Target, a DUF3024 domain-containing protein from Thiogranum longum: MNVSNLALQRAKRQLESFCVERSCPGDTLTCLLENDSLLLANNEQALVRLQLDGARWRIFWRRDKGQWEPWPHLPVCDDMQQVIEQLDQAPLHVHWSG

Starting design, an 84-residue minibinder: MSPAELRRLARLQRENQEIMEEFHRAIRERAANAGDEEEVARLDEEMERLREELAKYWAILAIFYRKERRERREEARRRRGGGQ

Folding the sequences together gives this model.
């Protein structure tokens, strides 16, 4: 059994829980698994990509022209809990659409 | 939120965006000067300062956005449930 696949599935469930807790009328957060990455979207618009690199998570965010750039505050995290702490403090719906 | 709170939020959003733009410029300069060890070290220090500053703005902005989400949920509940 591939240990990284199980880690990805567990991390996906953690991120899904965050999406449920953070969503509200007008802002529906969803999570998609894409190969070895997790994609976070608001109202079906991709905002954040989380890439598992070895034992750590790299956080990328989507810029105005669709390019992915490293997360500005803490771009590499030790686990999904740390990722969620970063996302919970972020202005997920303000600077992404403008 | 009150008109005063909305004005403060807009100012914080603008200041956060300015720091983000400075951060992205530093990333590009670092890449352009990758062979200059002194310049890379200076830019890494500048980027760390900008990250610390961003953390302060994001913490304050999160307070406003959590309040906004609570208000949206309360309004939706009132419209759907009425007074039970």
């Amino acid at each position: 059994m591939n240990v990284s696949n199980l880690a990805l599935q567990r991390a996906k469930r953690q991120l899904e829980s965050f999406c449920v807790e953070r969503s509200c009328p007008g802002d529906t957060l969803t999570c998609l698994l894409e190969n070895d990455s997790l994609l976070l979207a608001n109202n079906e618009q991709a905002l954040v990509r989380l890439q598992l690199d070895g034992a750590r998570w790299r956080i990328f965010w989507r810029r105005d022209k669709g390019q992915w750039e490293p997360w500005p505050h803490l771009p590499v995290c030790d686990d999904m809990q740390q990722v969620i702490e970063q996302l919970d403090q972020a202005p997920l719906h303000v600077h992404w659409s403008g | 939120m009150s008109p005063a709170e909305l004005r403060r939020l807009a100012r914080l959003q603008r200041e956060n965006q300015e720091i983000m733009e400075e951060f992205h410029r530093a990333i590009r300069e670092r890449a352009a000067n990758a062979g200059d060890e002194e310049e890379v070290a200076r830019l890494d220090e500048e980027m760390e300062r900008l990250r610390e500053e961003l953390a302060k703005y994001w913490a304050i902005l999160a307070i406003f956005y959590r309040k906004e989400r609570r208000e949206r949920r309360e309004e939706a509940r009132r419209r759907r449930g009425g007074g039970q």

The binder met the site with two helices. Helix 1 lay against target Trp61, Arg63, Glu69 and Pro72. Helix 2 ran from target Trp71, Pro72 and His73, past the loop containing Pro91 and Val94, to the stretch from Arg22 to Asp27. All structures and binding outcomes reported here were predicted, and none was measured.

The p.Leu6Arg/p.Ile27Tyr/p.Tyr65Glu change seemed to help predicted binding. On helix 2, Glu65 kept the tyrosine's packing against target Pro91, His93 and Val94, and added a salt bridge to target Arg22 and hydrogen bonds to the backbone of Leu92 and His93. On helix 1, Tyr27 reached target Pro70, whereas position 6 stayed off the interface. Either new contact could have contributed, and all three mutations entered the working design.

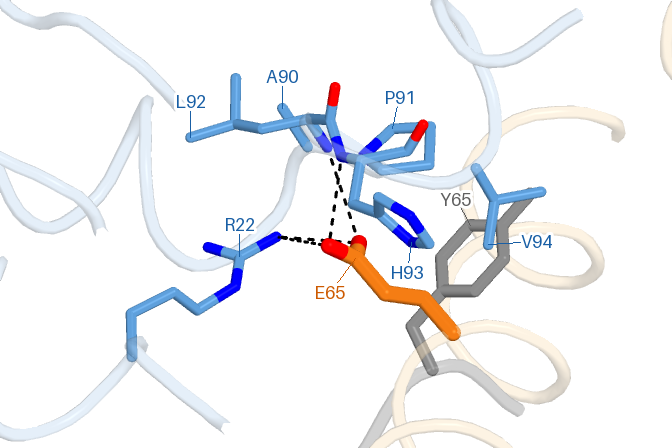
Close-up of p.Tyr65Glu with target Arg22 and Pro91 to Val94, showing the old side chain in gray, the new one in orange and target residues in blue. Each close-up shows one of several predicted models, with close polar atoms joined by dashes; only those that persist from model to model count as bonds in the text.

All told, the p.Met20Arg/p.Glu21Tyr/p.His24Ser variant was predicted to bind far more weakly, and could not be placed reliably on the target. Met20 had packed against target Trp61 and Pro72, His24 had hydrogen-bonded to Trp61 and Glu69, and Glu21 had grazed Arg63. A charge in place of the greasy methionine was a plausible cause, though not an isolated one. The variant was dropped.

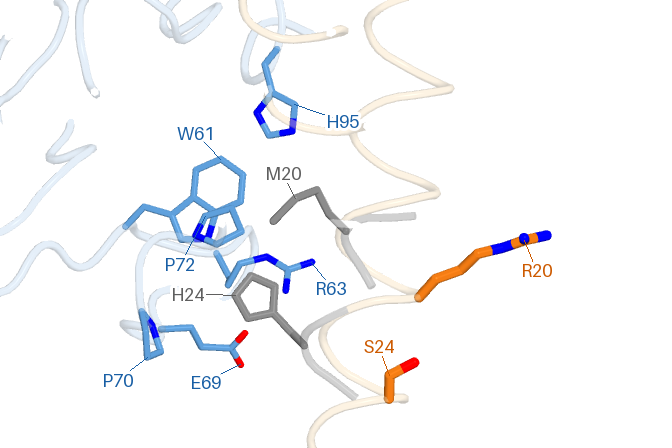
The p.Met20Arg/p.His24Ser mutations, overlaid on the earlier pose, with target Trp61, Glu69 and Pro72.

The p.Ala55Glu variant showed essentially unchanged predicted binding. Ala55, on helix 2, had only brushed target His73, and the longer glutamate packed against it. Polar contacts from the binder to target Glu69, His93 and His95 disappeared elsewhere, perhaps offsetting that gain. Alanine was kept.

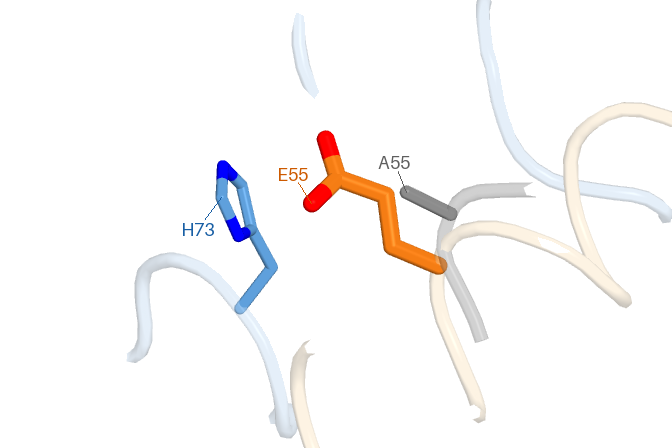
Position 55 in p.Ala55Glu, beside target His73.

Under p.Glu68Arg, the modelled interface became stronger. Glu68, on helix 2, had lacked a stable partner, whereas arginine formed a salt bridge with target Asp27 and a hydrogen bond to the backbone of His93. A long, positive side chain probably suited this acidic neighbor better than a negative one. The mutation was carried forward.

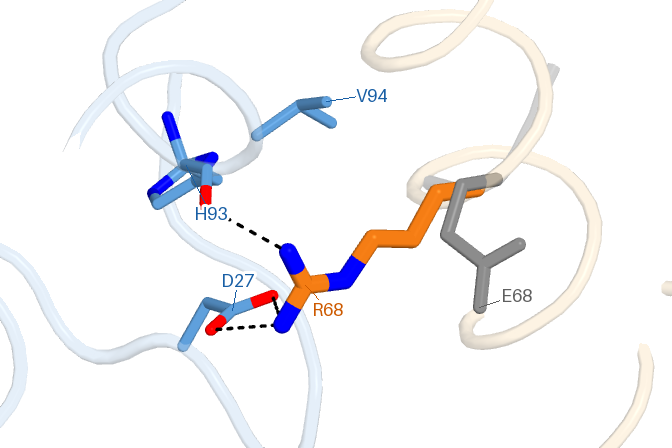
The p.Glu68Arg mutation with target Asp27, His93 and Val94.

According to the model, p.Ala55Tyr likely diminished binding greatly, leaving no trustworthy pose. Since both alanine and flexible glutamate had fitted beside target His73, the rigid ring may have been too bulky for the space. It was not retained.

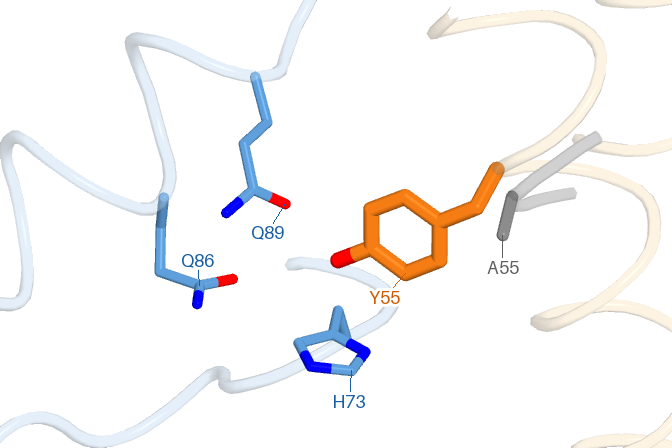
Close-up of p.Ala55Tyr near target His73, Gln86 and Gln89.

When the binder took on p.Leu9Lys/p.Glu65Gln/p.Arg72Tyr, its predicted engagement was severely impaired and its placement became uncertain. Leu9 had packed on target Val94, while Glu65 and Arg72 had formed salt bridges with target Arg22 and Asp27, respectively. The variant thus charged a hydrophobic contact and neutralized two paired charges, any of which might have mattered. The working design stood.

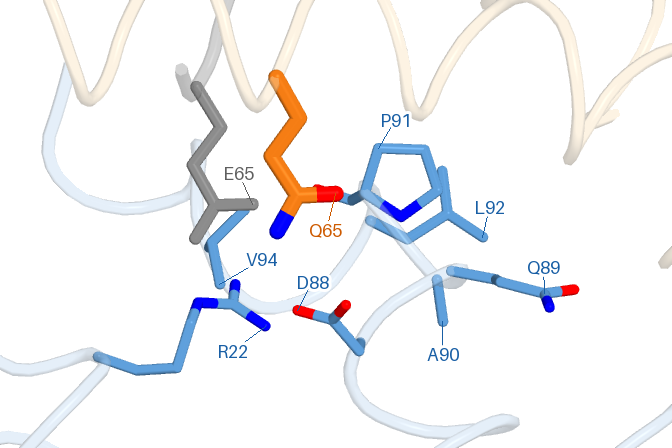
The p.Glu65Gln mutation with target Arg22, Pro91, Leu92 and Val94.

The p.Gln17Gly/p.Met47Ile/p.Arg72Lys change seemed to hurt in the model. Glycine removed the hydrogen bond from Gln17 to target Asp64 and may have loosened helix 1. Lys72 kept the salt bridge to target Asp27 but lost the hydrogen bonds to the backbone of Pro25 and Gly26. Position 47 made no lasting contact with either side chain. None of the three was adopted here.

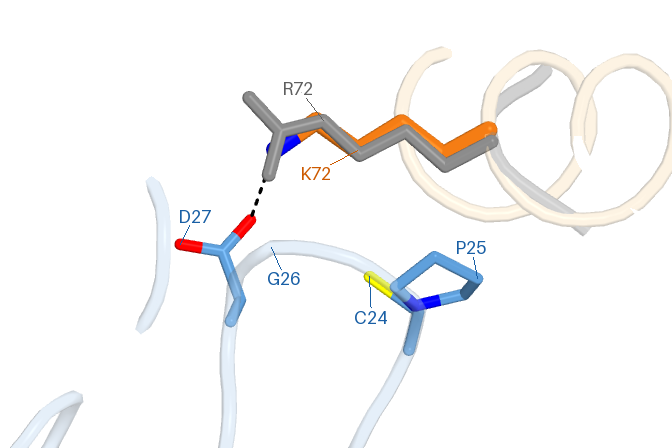
Position 72 in p.Arg72Lys, facing target Cys24, Pro25, Gly26 and Asp27.

Overall, the p.His24Ala variant was computed to bind much more strongly. Alanine gave up the hydrogen bond to target Glu69 but packed against both Glu69 and Pro70. Along the same helix, Gln17 and Glu21 gained packing on target Trp61, and Met20 on target Trp96, although Leu9 and Arg51 lost contacts. The small, helix-favoring residue apparently let helix 1 settle more snugly. This became the working design.

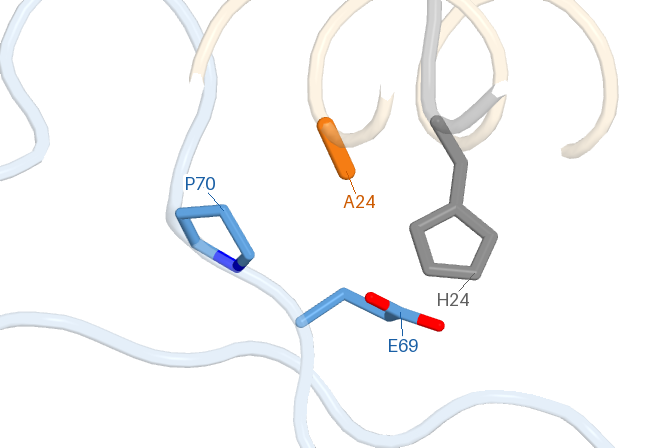
Close-up of p.His24Ala with target Glu69 and Pro70.

The p.Trp58Arg/p.Arg73Lys/p.Ala76Ile variant showed sharply reduced predicted binding, with no dependable pose. Trp58, in the middle of helix 2, had lain against target Trp71, Pro72, His73, Gln89, Ala90 and Pro91. Binder Arg73 and Ala76 had touched only the edge of the site, around target Pro25. Exchanging the broad aromatic ring for a charge was the likeliest cause, and the variant was discarded.

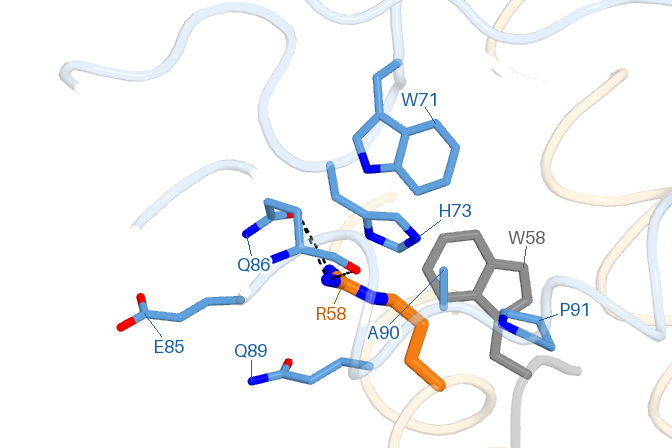
The p.Trp58Arg mutation among target Trp71, His73, Gln89, Ala90 and Pro91.

Under p.Met20Pro/p.Arg51Leu/p.Trp58Met, the predicted interface became far weaker, and the binder's position was unresolved. Met20 had packed on target Trp61, Pro72 and Trp96, and proline tends to break a helix. Leucine could not reproduce the hydrogen bond from Arg51 to the backbone of target His73, and methionine lacked the flat face of Trp58. These effects could not be separated, and all three mutations were set aside.

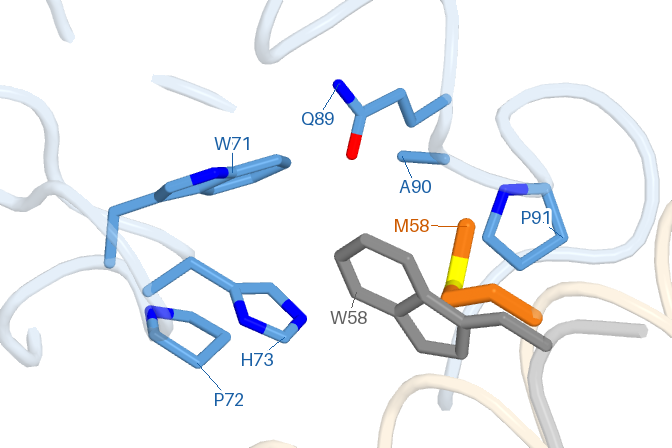
The p.Trp58Met mutation, overlaid on the earlier pose, with target Trp71, Pro72, His73 and Pro91.

By the model's account, p.Phe23Leu/p.Ala31Glu/p.Arg72Lys likely enhanced binding. Leu23, on helix 1, still packed on target Pro72, and Glu31 just reached target Arg58. Lys72 lost the salt bridge to target Asp27 and only skimmed Pro25 and Gly26. Elsewhere, Leu9 regained target Val94, Arg51 regained its hydrogen bond to the Pro72 backbone, and Leu54 packed on His73. The gain may therefore have come from better overall seating. All three mutations were kept.

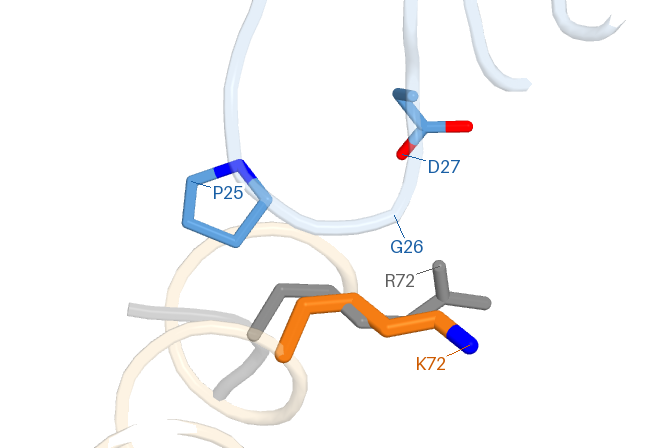
Close-up of p.Arg72Lys beside target Pro25, Gly26 and Asp27.

With p.Asn16Met/p.Gln17Arg/p.Ala76Tyr, engagement was expected to be strongly impaired. Met16 gained packing on target Pro91, and Tyr76 on target Pro25. However, Arg17 no longer rested on target Trp61, Glu21 also left that ring, and Met20 lost target Trp96. The new contacts apparently did not compensate for the poorer fit of helix 1, and the variant was rejected.

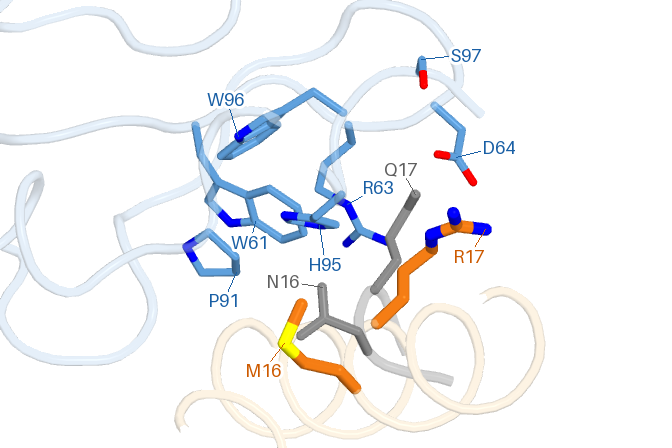
The p.Asn16Met/p.Gln17Arg mutations with target Trp61, Asp64, Pro91 and Trp96.

The p.Gln17Ala/p.Met20Leu/p.Leu61Phe change seemed to hurt predicted binding considerably. Ala17 lost contact with the target, and Leu20 kept target Trp61 and Pro72 but missed Trp96. On helix 2, Phe61 packed on target Pro91 as leucine had. The shorter side chains at 17 and 20 may have lacked the reach to cover both target tryptophans. The working design was unchanged.

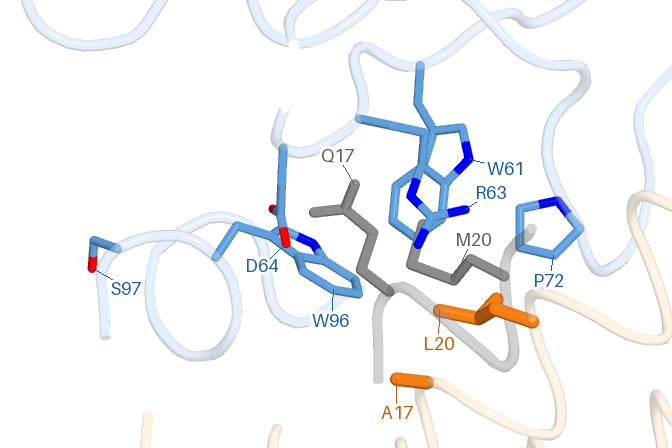
Close-up of p.Gln17Ala/p.Met20Leu with target Trp61, Pro72 and Trp96.

Taken as a whole, the p.Gln17Gly/p.Glu37Arg/p.Arg51Thr variant was predicted to bind far more weakly. Gly17 scarcely met target Trp61. Thr51 still packed on target His73 but lost arginine's hydrogen bonds to the backbone of Pro72 and His73, presumably being too short. Position 37 remained off the interface. Either loss could have been responsible, and the variant was not kept.

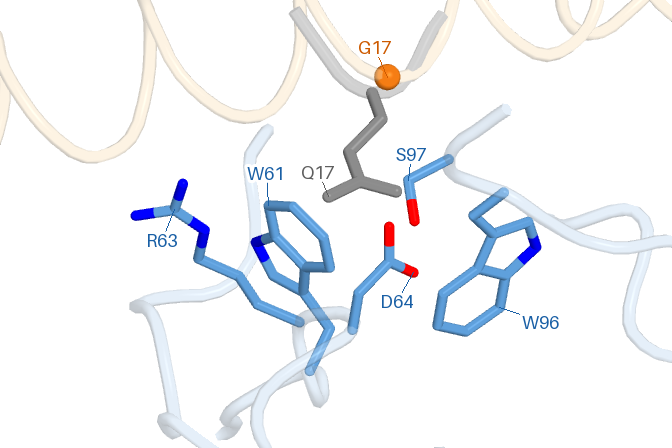
Position 17 in p.Gln17Gly, near target Trp61, Arg63 and Asp64.

The p.Trp58Met variant showed greatly reduced binding in the model, which found no convincing pose. This single mutation isolated the importance of Trp58. Hydrophobicity alone appeared insufficient, probably because a slender chain could not span target Trp71 to His73 and Gln89 to Pro91 as the indole ring had. Tryptophan stayed.

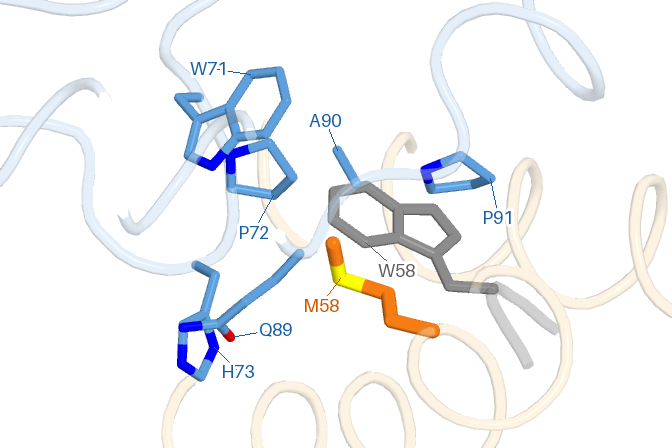
The p.Trp58Met mutation between target Trp71 to His73 and Gln89 to Pro91.

Under p.Gln13Leu/p.Ala24Gln/p.Tyr27Arg, the computed interface became much weaker. Leu13 packed on target Val94 but could not form glutamine's hydrogen bonds to the backbone of Val94 and His95. Gln24 gained a hydrogen bond to the backbone of target Pro70, while Arg27 lost the tyrosine's packing on Pro70 and Pro75. Leu9, Gln17 and Met20 also lost contacts, suggesting that helix 1 had shifted. The variant was dropped.

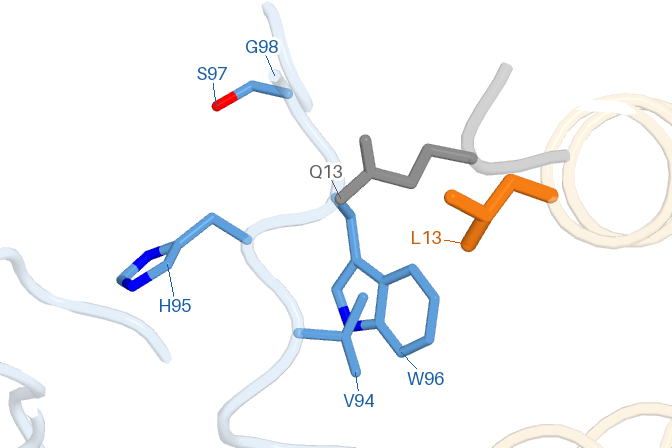
Close-up of p.Gln13Leu with target Val94, His95 and Trp96.

From the prediction, the reversion p.Leu23Phe likely diminished binding. Phenylalanine touched target Trp71 as well as Pro72, but Leu9, farther along helix 1, lost target Val94. The larger ring may have propped the helix away, which suggested that leucine had contributed to the earlier three-mutation gain. Leu23 was retained.

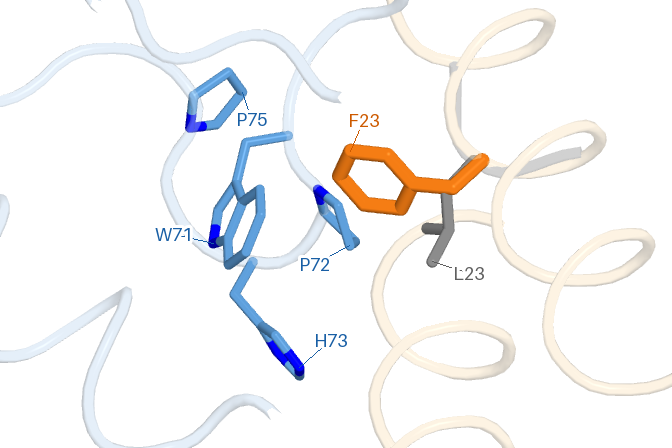
The p.Leu23Phe mutation beside target Trp71 and Pro72.

Once the binder carried p.Tyr27Gln/p.Arg68Gln/p.Lys72Arg, its modelled engagement was heavily impaired. Gln27 kept target Pro70 but lost Pro75, and neutral Gln68 gave up the salt bridge to target Asp27. Arg72 took over that pairing, yet Leu9, Gln13 and Gln17 all lost contacts. Recovering the charge pair from another position did not appear to be enough, and the variant was set aside.

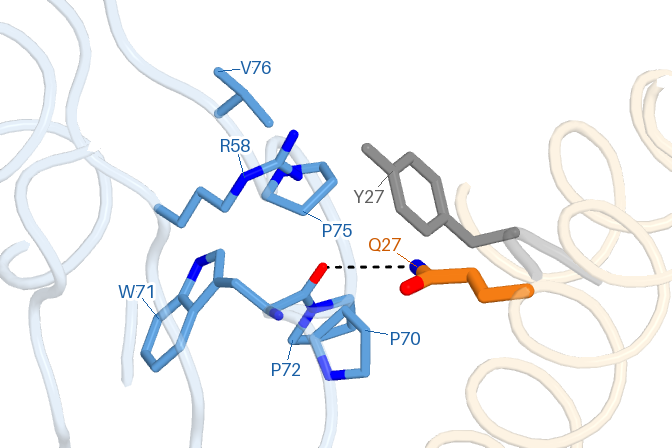
Close-up of p.Tyr27Gln with target Pro70 and Pro75.

The p.Met20Phe/p.Leu23Gln/p.Glu31Arg change seemed to hurt predicted binding badly, and no reliable complex emerged. Met20 and Leu23 had both packed on target Pro72, where a rigid ring and a polar amide may have fitted poorly. Arg31 also put a like charge where glutamate had approached target Arg58. No single cause was established, and the variant was rejected.

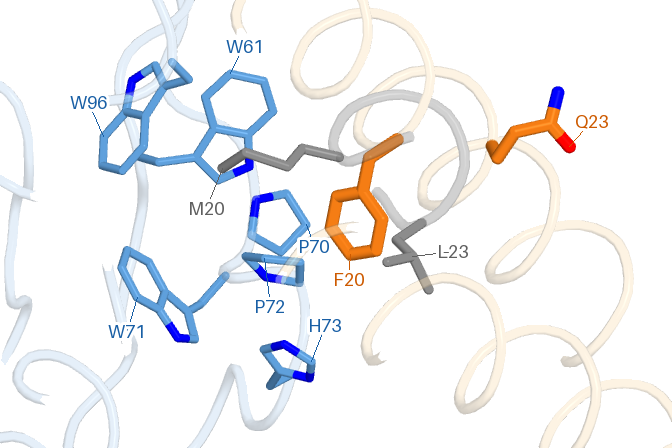
The p.Met20Phe/p.Leu23Gln mutations, overlaid on the earlier pose, with target Trp61, Pro72 and Trp96.

The best design overall carried p.Leu6Arg/p.Phe23Leu/p.His24Ala/p.Ile27Tyr/p.Ala31Glu/p.Tyr65Glu/p.Glu68Arg/p.Arg72Lys. It was predicted to bind far better than the starting design, with a confidently modelled interface.

Final design: MSPAERRRLARLQRENQEIMEELARAYREREANAGDEEEVARLDEEMERLREELAKYWAILAIFERKRRREKREEARRRRGGGQ

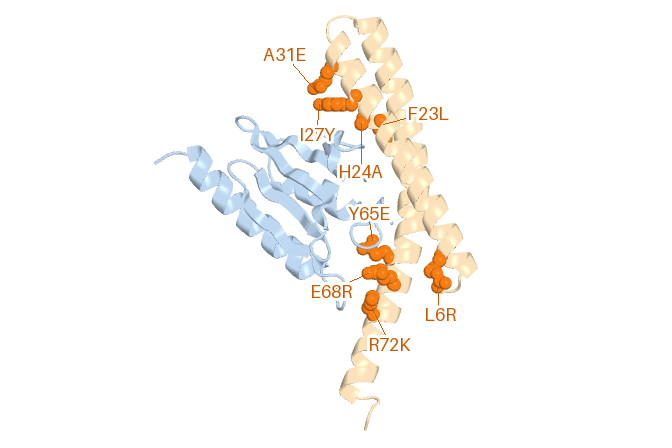
The whole final complex, with the target in pale blue, the binder in pale orange and side chains that differ from the start as orange spheres.

For this target, the predictions favored a close-fitting hydrophobic center with complementary polar contacts around it. Single mutations gave the firmest guidance: a broad tryptophan at binder position 58 between target Trp71 and Pro91, a small alanine at 24 against target Glu69 and Pro70, leucine over phenylalanine at 23 against target Pro72, and a positive arginine at 68 opposite target Asp27.

Combined mutations gave more tentative support to a flexible methionine at 20 across target Trp61, Pro72 and Trp96, glutamine at 17 on target Trp61, and an aromatic tyrosine at 27 on target Pro70 and Pro75. They also favored an acidic Glu65 facing target Arg22, and long hydrogen-bond donors, Gln13 and Arg51, reaching the target's loop backbone.

The predictions argued against shrinking Trp58 or placing a bulky ring at 55, and every variant that replaced Gln17 or Met20 fared worse. An extra local contact was generally not favored when helix 1 lost its packing along the target in exchange.